# Minibinder designs against a DUF3108 domain-containing protein

The target is a DUF3108 domain-containing protein from Pseudomonadota.

Target sequence: MAAGLAGAVCGAFPGLAVAATTVRFPIEAANRRFSVLYDGDRIGSHTILSSSANRETVITTEIHLLVKTAFITTYAFAHRSEEVWRMGQLSSMRSDTEEDGESLHVEGRETPQGFRVVSKGRPFFAPAATLTSNSLWTPQVLEQDTVVDAQHGGVIGITSRKYADEELLISGHRVPVTRYTFITPYLAGSIWYDRKSLWVHGEFEHDGTSVRYLLDN

Starting binder: MTEKEEKEVEKELRKLVKEFNKTDSIKEQVSIYKKIAKVLRDNAEVELDKDQVPLIFVQLLKQFK

Co-folded model of the target and the binder:
């Protein structure tokens, strides 16, 4: 019988608390500009821009939608957010939303107790290194149980399904893509990512109406 | 809620989750999600707000898979 000396190695490294969510590709590649179509008519835009300096990446999202029926505005939505990312994790956020004349401001920041969000004067906690409702630029958002809702406030559940790879015609070119479906309380639909995991197309459902996201040239 | 009523609610939720998992149509997925949300709201001992239903739905999908 041989008692090995290898049994004396302490393997207890408790609290190698890896960040729960680290975005696995360069966030600065997240720049997207979409035209938003409602039943084929362009109603606005959804723009995601990133800027990096001093080991931080700032992601700005702007959404502007205006639906008119017979010259009467039936839906208006404007949203601007700013997210600060460090080391692949969300460090802070703020957003302002106006939806049909009602305004909401959301702020969030990383704390020792998790990601603290304030909307309507009420704090909530999300998991550390949470993603948000604006994180559609990465397919990793679709692998989360919850996200911070930057448009309506709070922490909301997300449910998704990944489908087999397919091809999508984008600007006359066949592009290999992966489709996901997802459901949140405020948005459901299909979203497509290319082989670099970049968001290239969307088709969403809201109250029985199809809203299509076409990537701008 | 009685034990019999709890069993009937669980049976309905399992059926709806199975239907949800079988369809590839986003419109059907949304429709079934709304049915599950109604079952949860109709049978909760406290009123559920719109933020609580999505969280419970995620847990049901994990539990019933």
């Amino acid at each position: 019988m041989a008692a090995g000396l290898a049994g004396a190695v302490c393997g207890a490294f408790p609290g190698l608390a890896v960040a729960a969510t680290t975005v696995r590709f360069p966030i600065e590649a997240a720049n997207r500009r979409f035209s938003v179509l409602y039943d084929g008519d362009r109603i606005g835009s959804h723009t995601i821009l990133s800027s990096s300096a001093n080991r931080e990446t700032v992601i700005t999202t702007e959404i502007h939608l205006l639906v008119k029926t017979a010259f009467i505005t039936t839906y208006a939505f404007a949203h601007r957010s700013e997210e600060v990312w460090r080391m692949g994790q969300l460090s802070s956020m703020r957003s302002d939303t106006e939806e049909d004349g009602e305004s909401l401001h959301v702020e969030g920041r990383e704390t020792p107790q998790g990601f603290r969000v304030v909307s309507k004067g009420r704090p909530f906690f999300a998991p550390a290194a949470t993603l948000t409702s604006n994180s559609l630029w990465t397919p990793q958002v679709l692998e989360q149980d919850t996200v911070v809702d930057a448009q309506h406030g709070g922490v909301i559940g997300i449910t998704s399904r990944k489908y087999a790879d397919e091809e999508l015609l984008i600007s006359g070119h066949r592009v290999p893509v992966t489709r996901y479906t997802f459901i949140t309380p405020y948005l459901a639909g299909s979203i497509w990512y290319d082989r670099k995991s970049l968001w290239v197309h969307g088709e969403f459902e809201h109250d029985g109406t199809s809203v299509r996201y076409l990537l701008d040239n | 809620m009685t034990e019999k009523e709890e069993k009937e609610v669980e049976k309905e939720l399992r059926k709806l989750v199975k239907e949800f998992n079988k369809t590839d149509s986003i419109k059907e997925q949304v429709s079934i999600y709304k049915k599950i949300a109604k079952v949860l709201r109709d049978n909760a001992e406290v009123e559920l707000d719109k933020d609580q239903v999505p969280l419970i739905f995620v847990q049901l999908l994990k539990q019933f898979k």

All structures and binding outcomes here are computed predictions, not laboratory measurements.

## V58Q

V58Q, in binder helix 3, is predicted to be helpful. The starting binder has no reliable placement, but this design settles with Q58 against target D145, hydrogen bonding to the backbone of D145 and I158. Valine's side chain cannot make these bonds, which probably explains the gain. This design becomes the template, the best so far and the basis for further swaps.

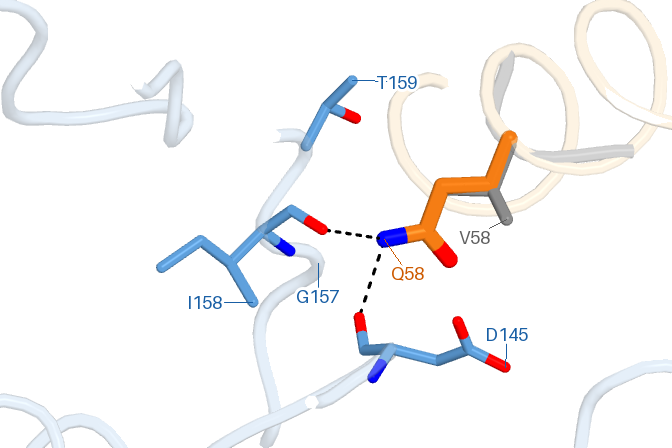
V58Q near target D145 and I158, with the old binder laid onto the new pose: old side chain gray, new orange, target residues blue. Only one of the repeated predictions is pictured each time, with dashes for its possible hydrogen bonds; the text counts only contacts that most of the models share.

## V30A

With V30A in helix 2, predicted binding is much weaker. The template's V30 rests on target I183, while the alanine design has no dependable pose. The smaller side chain may remove support from the interface or the binder's own fold.

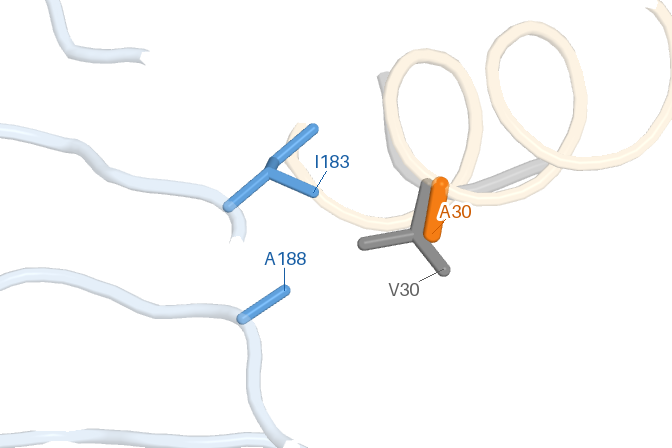
V30A beside target I183 and A188.

## Q29Y/L48W/Q59N/K62T

Q29Y/L48W/Q59N/K62T is predicted to be very harmful, leaving the docking uncertain. In the template, Q29 of helix 2 hydrogen bonds to target Y163 and T181, and K62 of helix 3 forms a salt bridge with target D145. Binder L48 and Q59 only graze the target, so the lost polar pairings are the likelier causes.

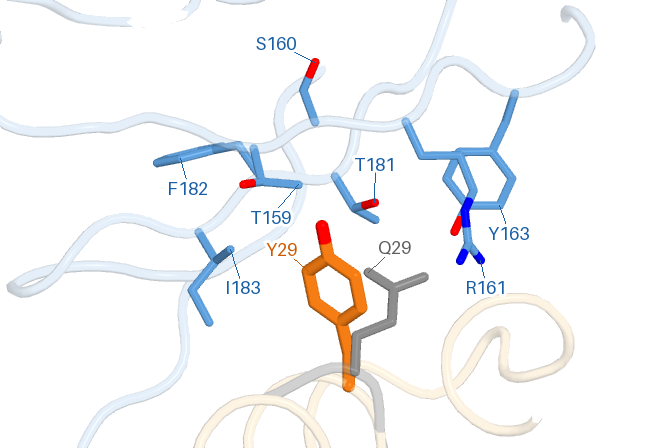
Q29Y among target R161, Y163 and T181.

## Q58M/Q59G

Predicted binding weakens with Q58M/Q59G, and no clear pose emerges. Methionine lacks the amide that bonds Q58 to the target backbone, while glycine may loosen helix 3. Either could be responsible.

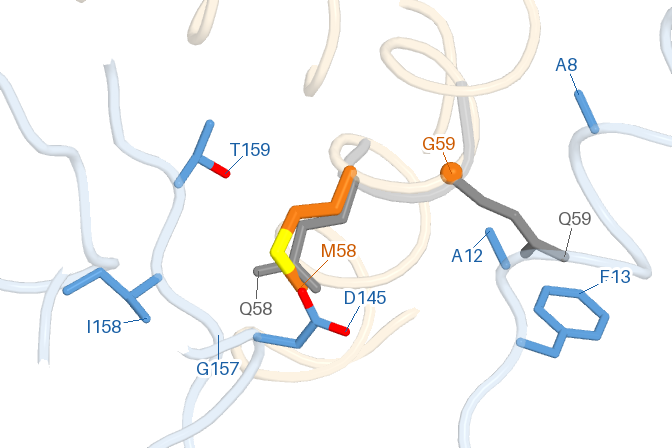
Q58M/Q59G with target A8, A12, D145 and I158.

## F20N/L48A

F20N/L48A makes predicted binding far weaker. In helix 1 of the template, F20 lies against target T159 and I183, and its backbone hydrogen bonds to R161. Binder loop residue L48 only brushes target V9. The new design cannot be placed reliably, plausibly because asparagine cannot replace the ring's nonpolar surface, though the swaps are not separated.

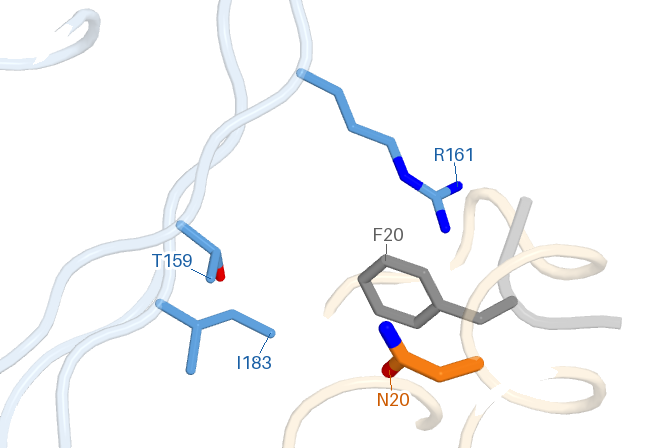
F20N facing target T159, R161 and I183.

## D51W

D51W, in helix 3, is predicted to be harmful. D51 only skims target V155, so its contacts do not explain why the pose becomes uncertain. Tryptophan may be too bulky here.

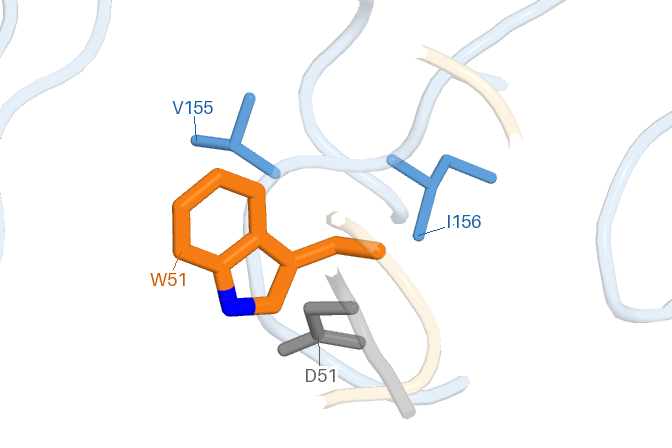
D51W next to target V155 and I156.

## Q59K

Predicted binding is weaker with Q59K. The template's Q59 lightly touches target A8, A12 and P14, and the lysine design has no settled placement. A charge may be unwelcome beside these nonpolar residues.

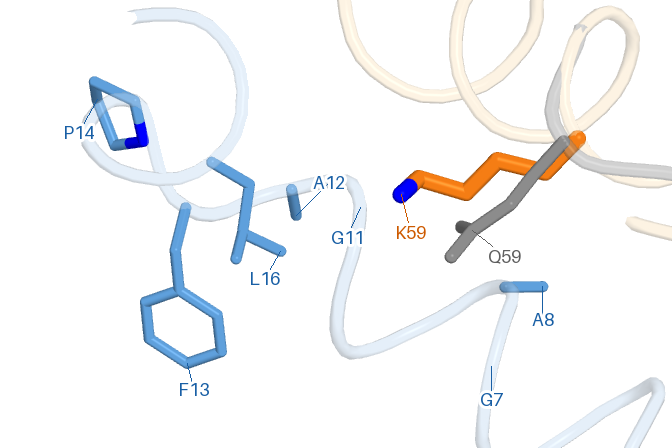
Q59K near target A8, A12 and P14.

## E6Q/K22A/Q58V/L61Q

Together, E6Q/K22A/Q58V/L61Q are predicted to be harmful. Binder E6 and L61 have marginal contacts with target A2 and T159 respectively, and K22 has no consistent partner. Losing the Q58 hydrogen bonds is therefore the most evident suspect for the unresolved pose.

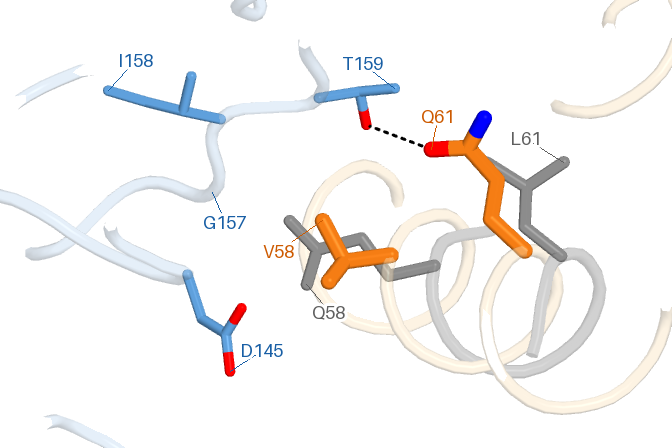
Q58V/L61Q with target D145, I158 and T159.

## D24W/I26S

D24W/I26S greatly weakens predicted binding. In the template, loop residue D24 pairs with the charge of target R161 and leans on Y163, while I26 in helix 2 covers target T181, G189 and E205. Removing both a charge and a branched nonpolar side chain may be why no convincing complex forms.

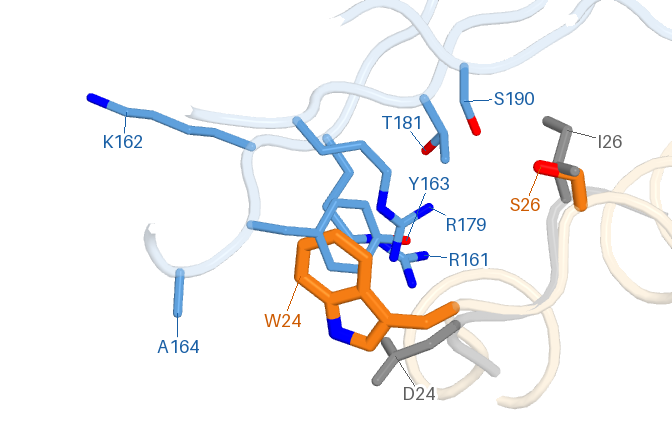
D24W/I26S laid onto the earlier design's pose, near target R161, Y163 and T181.

## Y33L/E45R/P54N/Q59R

The prediction for Y33L/E45R/P54N/Q59R is strongly harmful, with no trustworthy pose. Binder Y33 in helix 2 had packed against target I183, and P54 in helix 3 against target P185, while loop residue E45 had no stable contact. Disturbed packing could be the cause, as could a positive charge at 59, echoing Q59K.

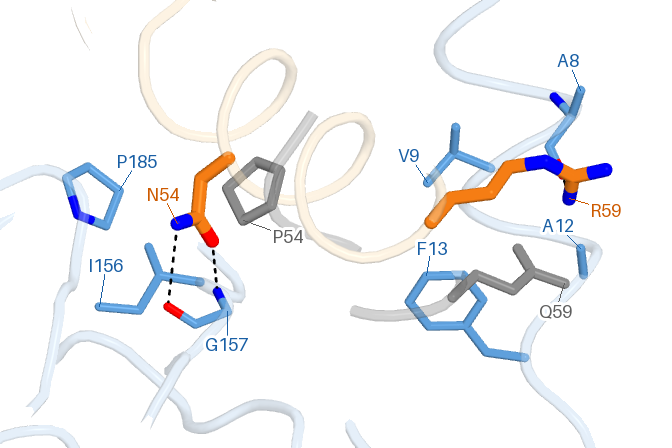
P54N/Q59R with target A8, A12 and P185.

## E10I/Q58M

Predicted binding is much weaker for E10I/Q58M, whose placement is uncertain. Methionine again removes the hydrogen bonds to target D145 and I158. E10 in helix 1 hardly reaches target G4, but replacing its charge with a nonpolar group may also contribute.

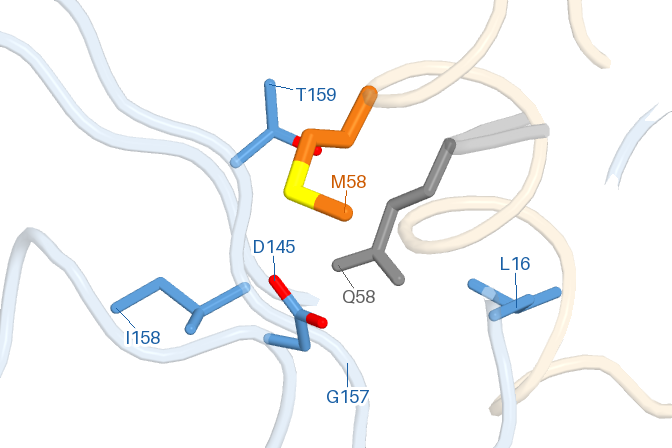
Q58M beside target L16, D145 and I158.

## D24F

D24F alone is predicted to be very harmful. Phenylalanine cannot keep the salt bridge to target R161, and the design loses its defined pose. Both aromatic swaps at 24 accompany large losses, so the cause could be the missing charge or a ring that fits poorly in this loop.

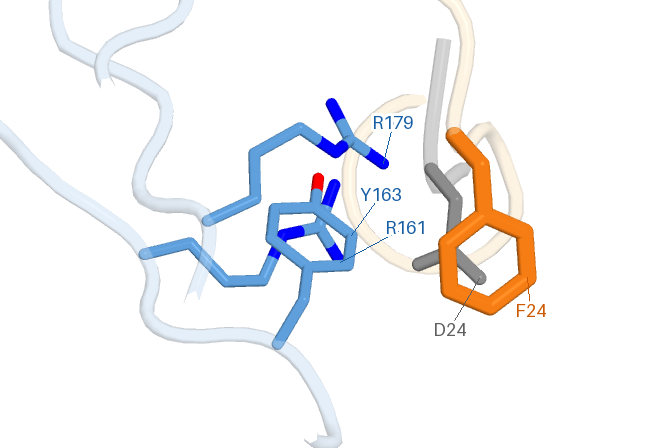
D24F near target R161, Y163 and R179.

## D51E/Q63E

With D51E/Q63E, both in helix 3, predicted binding is stronger. Where D51 grazed only target V155, the longer E51 brushes the stretch from G153 to I156. E63 rests against target M1, whereas Q63 had no steady partner. Elsewhere, binder F20 loses its packing against target T159. Either swap could supply the gain, and both enter the template.

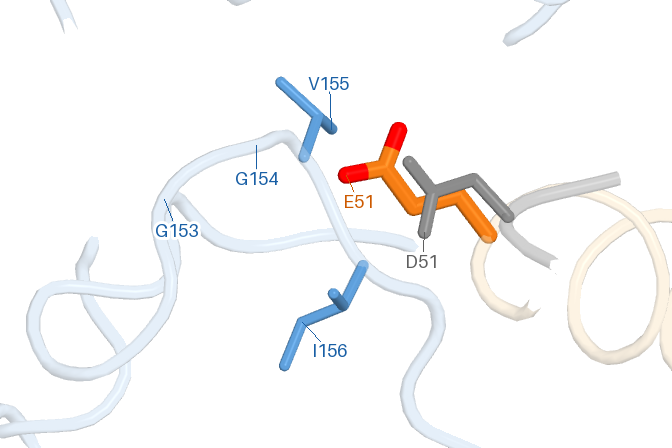
D51E alongside target G153, G154, V155 and I156.

## N21D/Q58I

N21D/Q58I is predicted to be harmful. Position 21 in helix 1 stays in faint contact with target R161. I58 packs against target L16, D145 and G157 but makes neither of glutamine's hydrogen bonds. Binder F20 regains target T159, and binder I56 loses target A8. Nonpolar packing at 58 appears a poor substitute for the amide, although N21D may share the blame.

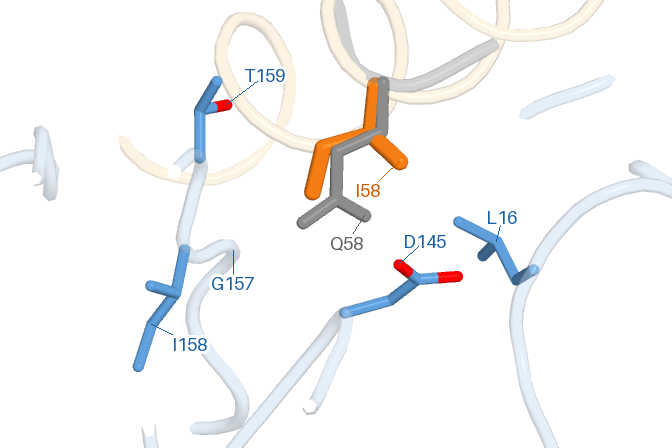
Q58I among target L16, D145 and G157.

## R14K/E51D/Q58V/E63A

Predicted binding becomes far weaker with R14K/E51D/Q58V/E63A, and the pose is no longer dependable. The design returns 51 and 58 to their starting residues and trims the side chain at 63 that met target M1. Undoing the earlier gains probably matters more than changing R14 in helix 1, which only grazes M1.

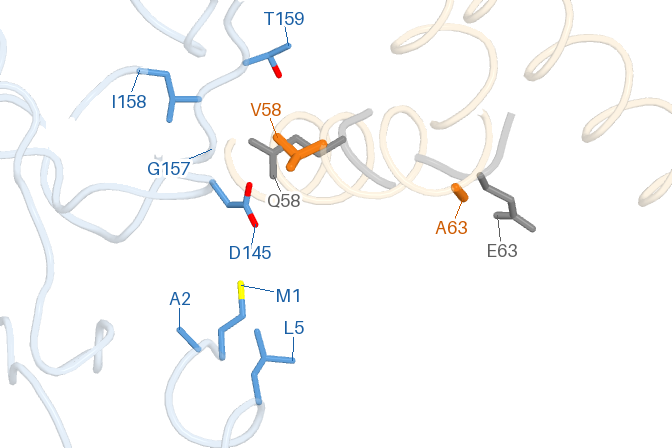
Q58V/E63A with target M1, D145 and I158.

## R14K/F20Y/E51P/Q58V

R14K/F20Y/E51P/Q58V is predicted to be severely harmful, with no reliable docking. Besides removing the Q58 hydrogen bonds, it adds a hydroxyl to the ring that meets target I183 and puts a proline into helix 3. Their separate costs are unknown.

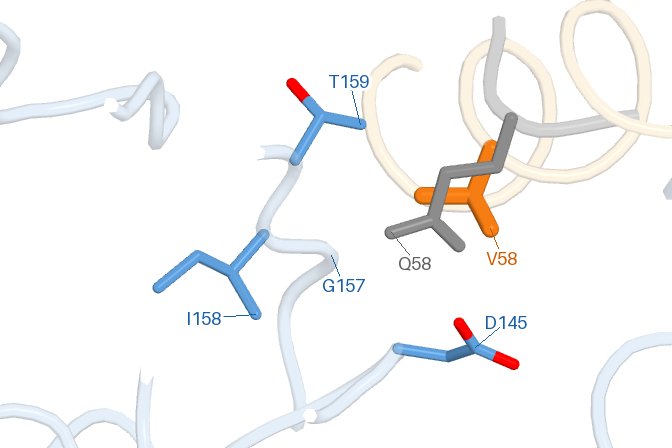
Q58V near target D145, G157 and I158.

## Q58V

On its own, Q58V weakens predicted binding. V58 sits against target D145 and G157, and binder F20 and L61 gain packing on target T159, but this apparently cannot repay the lost hydrogen bonds. The design does hold a pose, unlike the starting binder, from which it differs only by D51E/Q63E. That pair thus seems to help even without Q58.

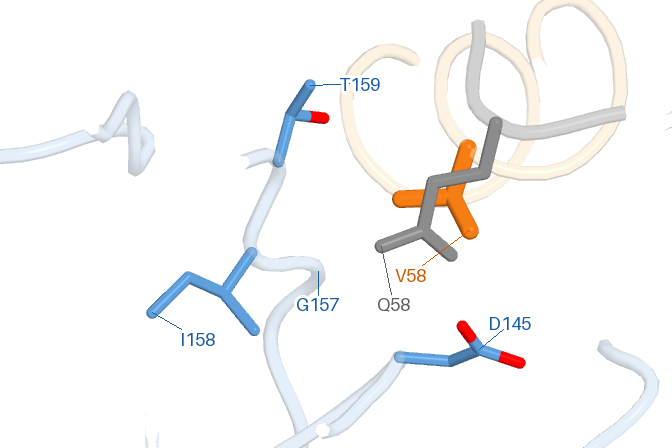
Q58V beside target D145, G157, I158 and T159.

## I32V/E47P/Q52D/P54A

Predicted binding is much stronger with I32V/E47P/Q52D/P54A, and all four swaps are kept. Neither position 32 in helix 2 nor loop position 47 has a steady target contact before or after. In helix 3, D52 gives up glutamine's contact with target F13, and A54 meets target P185 as proline did.

Other contacts shift. Binder T23 gains a hydrogen bond to target R161, and Q29 now packs against that arginine. Binder D24 loses its salt bridge to R161 and its packing on Y163, V30 leaves target I183, and E51 approaches the like charge of target D149. The swaps may reseat the binder, but these mixed changes do not clearly explain the gain or single out one swap.

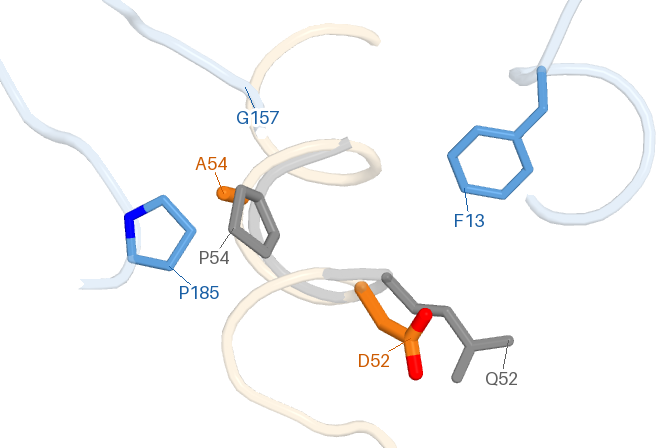
Q52D/P54A with target F13, G157 and P185.

## V58Q/D51E/Q63E/I32V/E47P/Q52D/P54A combined

The best design carries these seven swaps. It has a confidently modelled interface and far stronger predicted binding than the start.

Final binder: MTEKEEKEVEKELRKLVKEFNKTDSIKEQVSVYKKIAKVLRDNAEVPLDKEDVALIFQQLLKEFK

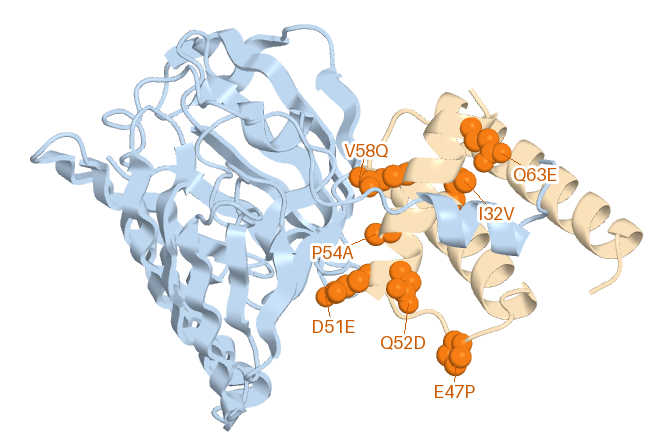
The whole final complex, target pale blue and binder pale orange, with side chains that differ from the start as orange spheres.

## What this target wants from a binder

The predictions most clearly favor glutamine at binder position 58, hydrogen bonding to the backbone of target D145 and I158. Nearby, binder K62 supplies a positive partner for D145.

On the target's strands, the favored design places aromatic F20 and Y33 against I183, branched I26 against T181, G189 and E205, and the Q29 amide at Y163 and T181. Small polar loop residues T23 and D24 hydrogen bond to target R161 and Y163, the latter through the D24 backbone. In helix 3, K50, E51 and A54 gather around target P185, with E51 hydrogen bonding to Y186. Nonpolar L55 and I56 cover target F13, while F57 meets target T159 and F64 meets target M1. Most of these preferences rest on modelled contacts or combined swaps.

Single swaps argue against valine at 58, lysine at 59, alanine at 30 and large aromatics at 24 or 51. The predictions favor keeping D24 and V30, although the best design does without their earlier salt bridge and packing, so their value may lie partly in shaping the binder.